Researcher: What is the target, and where does the binder sit?

Modeller: It is the flavodoxin-like domain of ALT2, a bifunctional cytochrome P450/NADPH-P450 reductase from Alternaria alternata. The site spans two helices and neighbouring loops. All structures and binding changes here are computed predictions, not measurements.

Researcher: The target sequence is: LAIVHASNSGTSEALAGLLASNAVDRGLGVKSISVANDIVEKLPRDVPVVIITASYNGEPSRNAADFVSWLKSTKQHELEGVRYAVFGCGHRDWASSLFAVPKLIDSLLSTNGAEQIAQMGTSDTGGSTDIYSDFEDWTTKFL

The starting 65-residue minibinder is: SDLERRLEEIVREYADRNGAEIEEGLRLAARMAEEGYSDEEILRHVRAFFRVLRRMRRRAEREQQ

The predicted pose of the binder on its target:
Amino acid sequence: LAIVHASNSGTSEALAGLLASNAVDRGLGVKSISVANDIVEKLPRDVPVVIITASYNGEPSRNAADFVSWLKSTKQHELEGVRYAVFGCGHRDWASSLFAVPKLIDSLLSTNGAEQIAQMGTSDTGGSTDIYSDFEDWTTKFL
Amino acid sequence: SDLERRLEEIVREYADRNGAEIEEGLRLAARMAEEGYSDEEILRHVRAFFRVLRRMRRRAEREQQ
Repeated sequence: LAIVHASNSGTSEALAGLLASNAVDRGLGVKSISVANDIVEKLPRDVPVVIITASYNGEPSRNAADFVSWLKSTKQHELEGVRYAVFGCGHRDWASSLFAVPKLIDSLLSTNGAEQIAQMGTSDTGGSTDIYSDFEDWTTKFL
Repeated sequence: SDLERRLEEIVREYADRNGAEIEEGLRLAARMAEEGYSDEEILRHVRAFFRVLRRMRRRAEREQQ
């Protein structure tokens, strides 16, 4: 299992920690936990990849900008063999662009050959649920 | 500080004394503070983090039987 995270606030890193802890508790290997900009051009094919990101007024977090730019430049078959799932955090105050970045990432991965292993998960900070519980529920779909 | 005291109270209530996970929750609080989140927003996030962490651990322990 490889975990990729990006957020300005560190919430995606905390979610990555929850997933890693749960995976270890279940006897699963965690190959890596990486910031999105550090894994540009390096998505693994030997383990599933979970990508945890946020949108800020329709834009990626500062530590995901290069990763998103790289995905936009990939070619149609370039990501074959990658297996992935995306979780997106949004903020209700930016409703018109609430999950723009995670949706873009999910779409670019699938369009360029990667295989989605779970439907994109979402949570927003303004709703009646909390991000951490929504993430936990989502991870049960593939652990 | 008052935030640190309140964070310690949350840790005592939810943590099973795993140092690495406690450190992650405190790191979350520090980064949110740097980004300008209010103390109340920070505490809400940290409390939710530890509650979910404890629930996930307890579920995993039950499934190992």

Each round is compared with the parent, the best design so far. Is leucine in place of binder Met56 a help, a hindrance, or neither?

Modeller: Met56, in helix 3, rests against target Leu18, Asn22 and Glu136. The prediction is neither, really. Leucine retains the last two contacts, which apparently suffices. The parent stays.

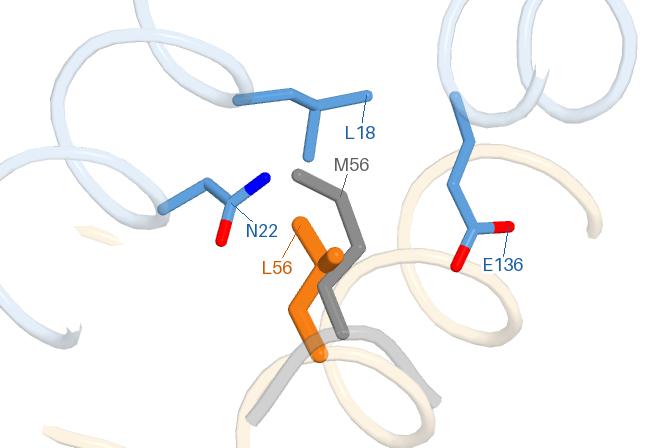
Leucine (orange) in place of Met56 (gray), with target Leu18, Asn22 and Glu136 (blue). Dashes in these pictures mark polar contacts in a single prediction; the discussion ignores those that don't recur across predictions.

Researcher: How does histidine in place of Tyr37 alter recognition?

Modeller: This loop tyrosine touches target Ser9. Predicted recognition is essentially unchanged. Histidine only grazes Ser9, suggesting that contact matters little.

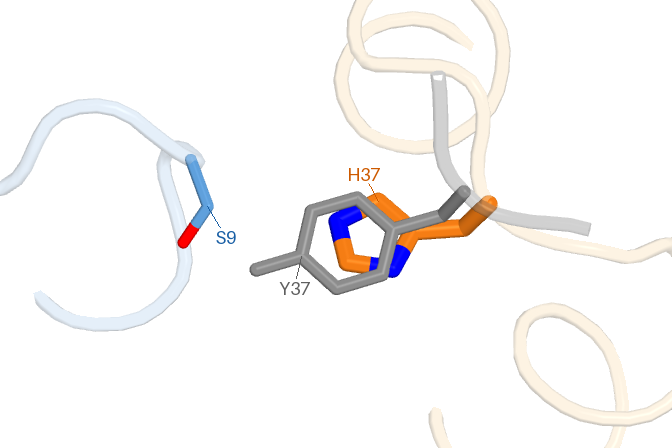
Histidine in place of Tyr37, with target Ser9.

Researcher: Explain what isoleucine in place of Phe49 does.

Modeller: Phe49, in helix 3, lies against target Ala14, Leu18 and Tyr132. The substitution severely impairs predicted binding. No reliable pose emerges; the smaller, branched side chain probably cannot cover this hydrophobic patch.

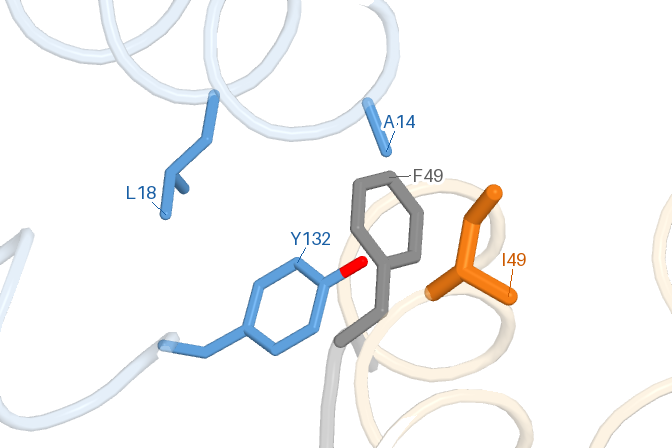
Isoleucine in place of Phe49, with target Ala14, Leu18 and Tyr132.

Researcher: Would tyrosine in place of Arg55 be worth keeping?

Modeller: Arg55, in helix 3, hydrogen-bonds to target Ser133 and forms a salt bridge with Glu136. No, predicted binding declines sharply. The binder's placement becomes uncertain, perhaps because a neutral ring cannot reproduce arginine's flexible polar reach.

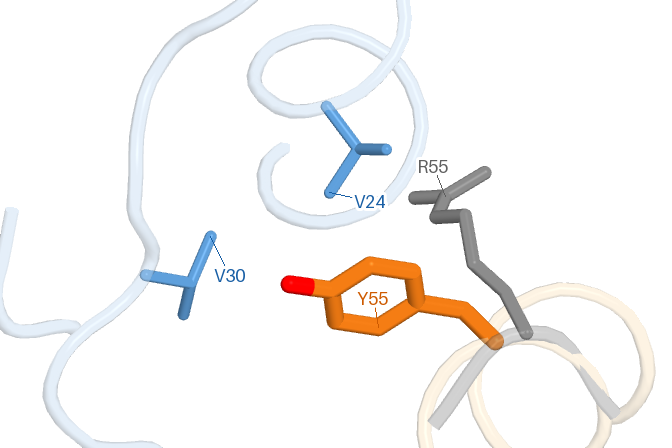
Tyrosine in place of Arg55, with the parent superimposed and target Val24 and Val30 drawn.

Researcher: What is your verdict on leucine in place of His45?

Modeller: His45, also in helix 3, leans on target Tyr132 and hydrogen-bonds to it. A major hindrance, as modelled. There is no trustworthy pose to inspect, but leucine's side chain cannot make that bond, which may explain the loss.

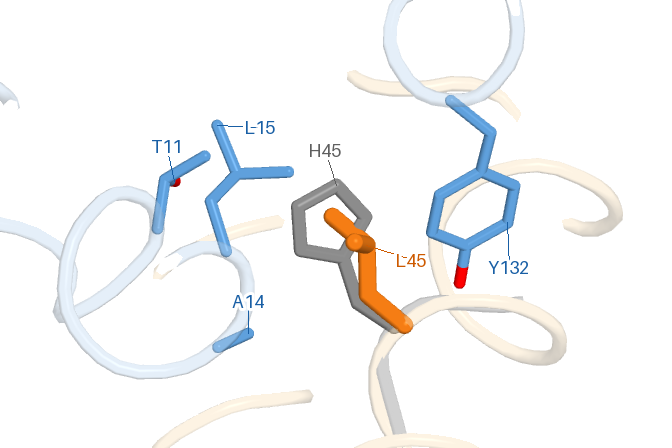
Leucine in place of His45, with the parent superimposed and target Thr11, Ala14, Leu15 and Tyr132 drawn.

Researcher: How does glutamine in place of Ala48 affect recognition?

Modeller: Ala48, a helical turn further along, touches target Tyr132. Predicted recognition improves. Glutamine keeps that contact and reaches target Asp130, so a longer polar side chain seems to suit this edge of the patch. Gln48 is carried forward.

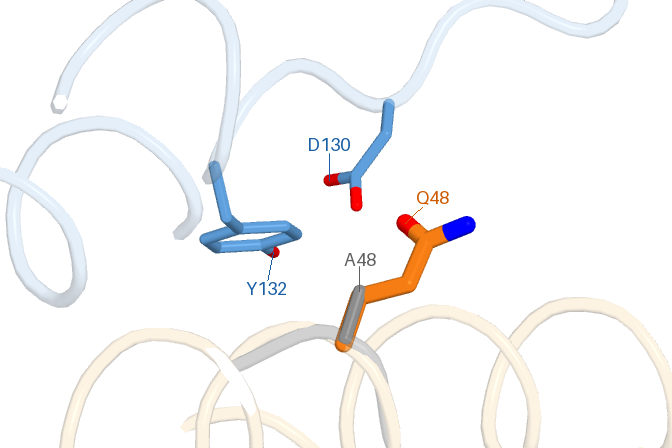
Glutamine in place of Ala48, with target Asp130 and Tyr132.

Researcher: What does methionine in place of Glu24 do to binding?

Modeller: Glu24, in helix 2, touches target Ala14 and hydrogen-bonds to its backbone, but lies near the target's similarly charged Glu13. The substitution greatly enhances predicted binding. Methionine settles against target Gly17, while binder Met32 gains a backbone hydrogen bond with target Ser9. Removing a negative charge and covering the surface left open by glycine plausibly both help. Met24 joins the parent.

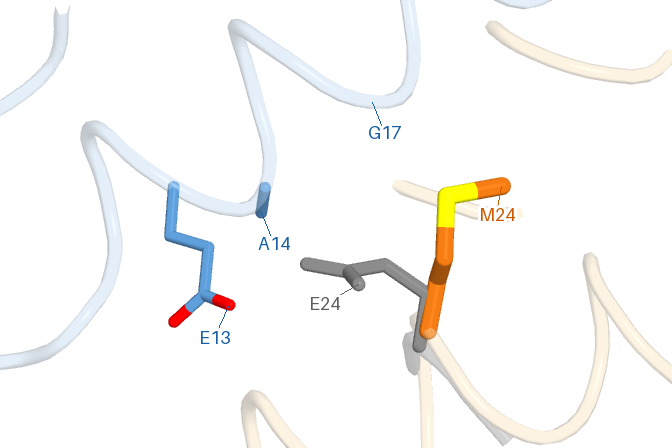
Methionine in place of Glu24, with target Glu13, Ala14 and Gly17.

Researcher: Is tyrosine in place of that Met24 worth adopting?

Modeller: Methionine's contact is target Gly17. Not especially; predicted binding barely changes. Tyrosine covers Gly17 too, suggesting that either large, uncharged side chain serves. Methionine stays.

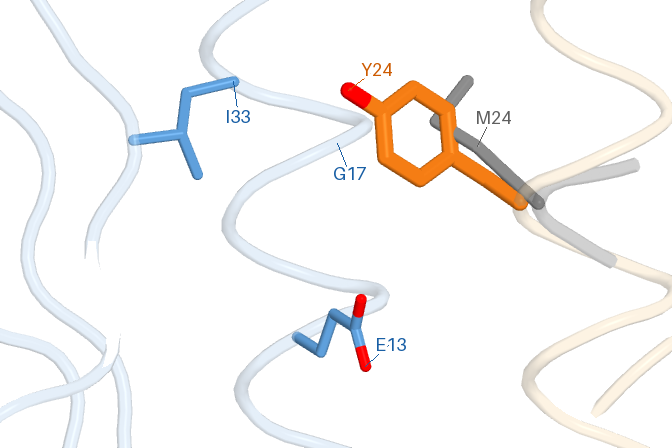
Tyrosine in place of Met24, with target Glu13, Gly17 and Ile33.

Researcher: Does tryptophan in place of Leu28 help, hinder, or neither?

Modeller: Leu28, in helix 2, nestles among target Thr11, Ala14 and Tyr132. Tryptophan is a predicted hindrance. It keeps those contacts, adds target Gly10 and hydrogen-bonds to the Ser9 backbone. However, binder Met24 leaves target Gly17, and binder Arg27 loses its salt bridge to target Glu13. The bulky ring probably displaces its neighbours.

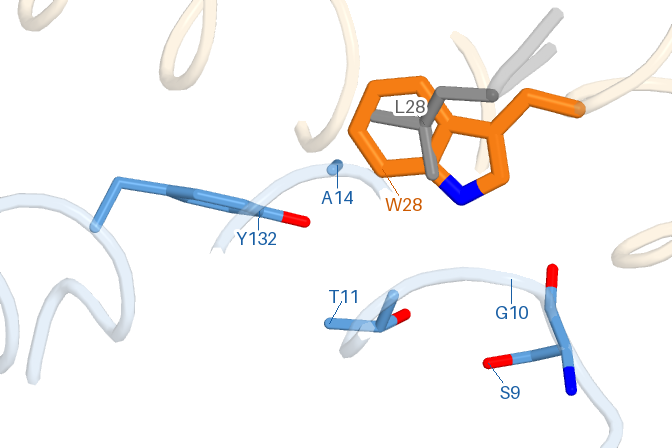
Tryptophan in place of Leu28, with target Ser9, Gly10, Thr11, Ala14 and Tyr132.

Researcher: How does recognition respond to lysine in place of Met56?

Modeller: Met56 still contacts target Leu18, Asn22 and Glu136. Modelled recognition worsens. Lysine trades these for a hydrogen bond to target Ser21 and a salt bridge with Asp25, while binder Arg55 loses its bridge to Glu136. The new polar links apparently do not repay those losses.

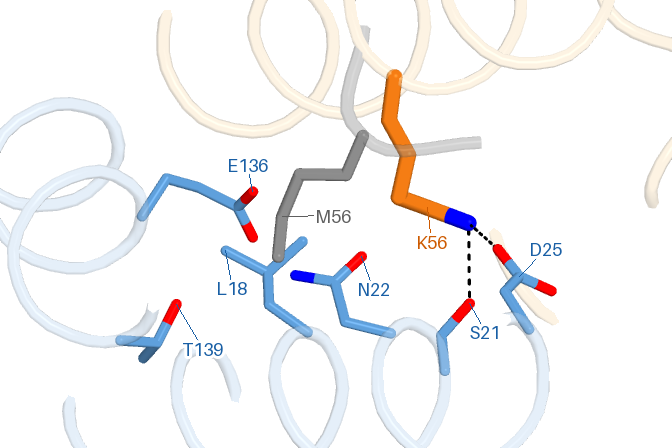
Lysine in place of Met56, with target Leu18, Ser21, Asn22, Asp25 and Glu136.

Researcher: Explain the effect of asparagine in place of Arg31.

Modeller: Arg31, in helix 2, touches target Gly10, hydrogen-bonds to the Ser7 backbone and pairs with Glu13. The substitution leaves predicted binding about the same. Asparagine keeps only the Gly10 contact, so the two polar links look dispensable. The parent retains arginine.

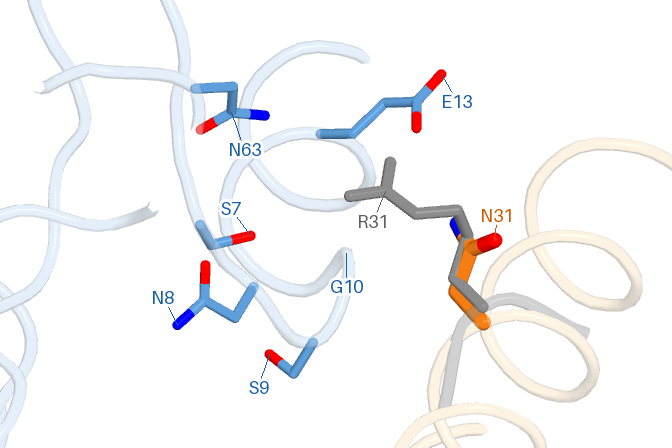
Asparagine in place of Arg31, with target Ser7, Gly10 and Glu13.

Researcher: Would arginine in place of Met56 be worth keeping?

Modeller: Methionine's partners remain target Leu18, Asn22 and Glu136. Yes, predicted binding improves. Arginine preserves all three, adding hydrogen bonds to target Ser21 and the Leu18 backbone, and takes over the Glu136 salt bridge from binder Arg55. Unlike lysine, it adds polar bonds without surrendering the packing, which is probably the difference. Arg56 enters the parent.

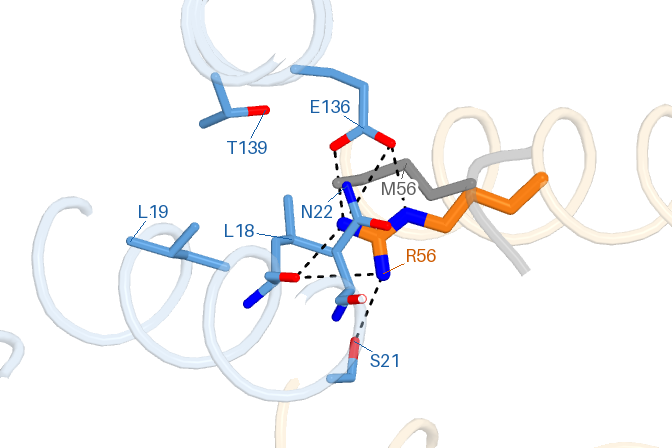
Arginine in place of Met56, with target Leu18, Ser21, Asn22 and Glu136.

Researcher: And your verdict on glutamine in place of that Arg56?

Modeller: Arginine engages target Leu18, Ser21, Asn22 and Glu136. Neither help nor hindrance is predicted. Glutamine drops the salt bridge and Ser21 bond but keeps the packing and the Leu18 backbone bond, suggesting these matter more than charge. Arginine stays.

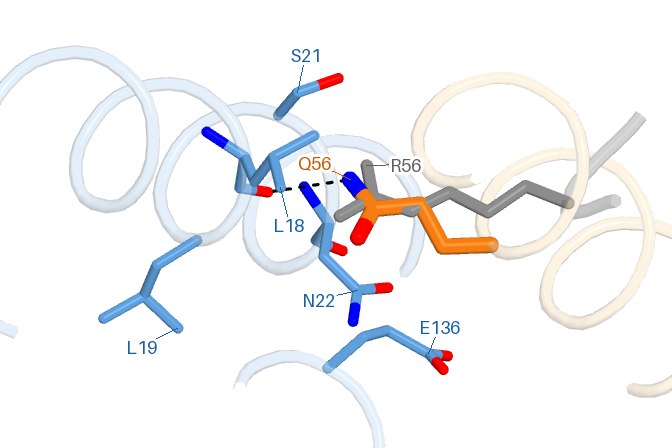
Glutamine in place of Arg56, with target Leu18, Ser21, Asn22 and Glu136.

Researcher: How does asparagine in place of Leu28 alter recognition?

Modeller: Leucine sits against target Thr11, Ala14 and Tyr132. Predicted recognition worsens greatly. Asparagine touches Ala14 and hydrogen-bonds to Tyr132, but no longer fits closely against Thr11 or Tyr132. A small polar group seems a poor exchange for hydrophobic filling.

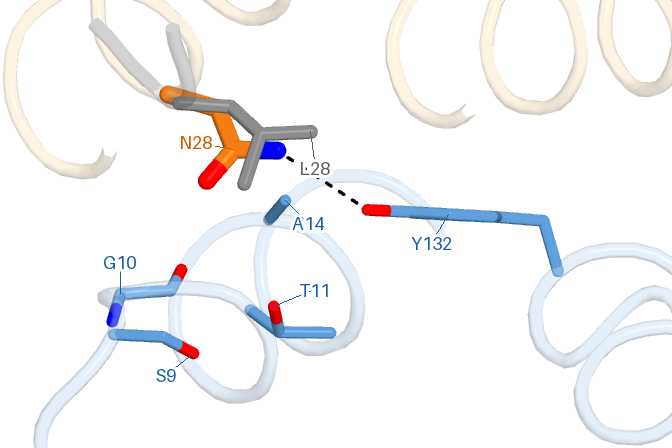
Asparagine in place of Leu28, with target Thr11, Ala14 and Tyr132.

Researcher: What does histidine in place of Arg31 do?

Modeller: In this parent, Arg31 touches target Gly10 and pairs with Glu13. Histidine slightly impairs predicted binding. It keeps Gly10 and loses the salt bridge, but asparagine loses that bridge without penalty, so the contacts do not clearly explain the dip.

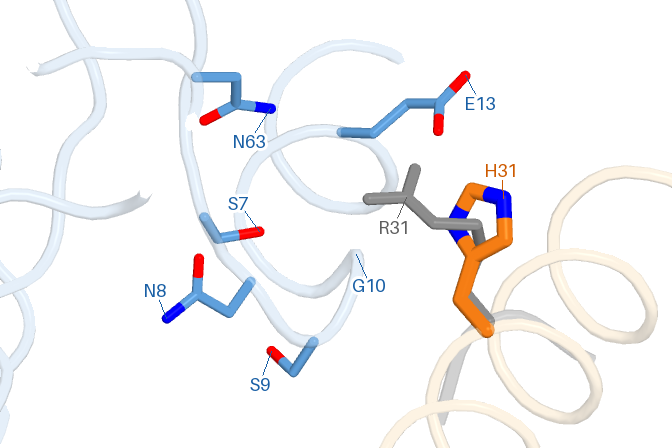
Histidine in place of Arg31, with target Gly10 and Glu13.

Researcher: Which design comes out best overall?

Modeller: The one carrying Met24, Gln48 and Arg56. It is predicted to bind far better than the start, with moderate confidence in its interface.

Its sequence is: SDLERRLEEIVREYADRNGAEIEMGLRLAARMAEEGYSDEEILRHVRQFFRVLRRRRRRAEREQQ

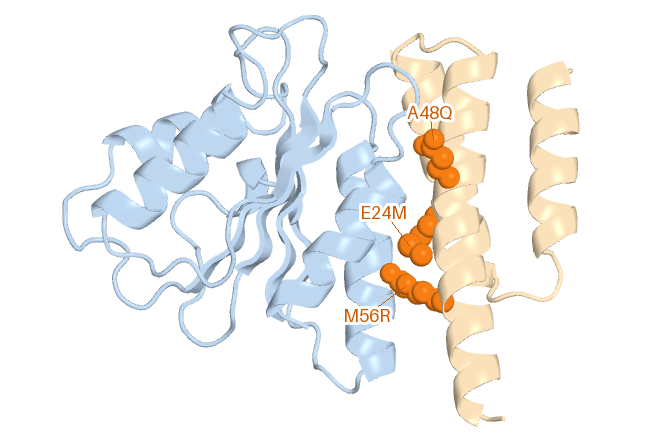
The final complex, with the target pale blue, the binder pale orange and the substituted side chains as orange spheres.

Researcher: So what does this target want from a binder?

Modeller: The predictions favor a hydrophobic centre, with binder Leu28 and Phe49 covering target Thr11, Ala14, Leu18 and Tyr132. Around it, they favor binder His45 and Arg55 hydrogen-bonding to target Tyr132 and Ser133, respectively. Binder position 24 suits a large, uncharged side chain over target Gly17, and position 48 a polar one reaching target Asp130. Position 56 suits a long hydrogen-bond donor that reaches the target's Leu18 backbone while staying packed.

They disfavor an acidic residue near target Glu13, oversized or small polar residues at binder position 28, giving up the ring at 49 or the polar bonds at 45 and 55, and gaining new polar links at the expense of close packing.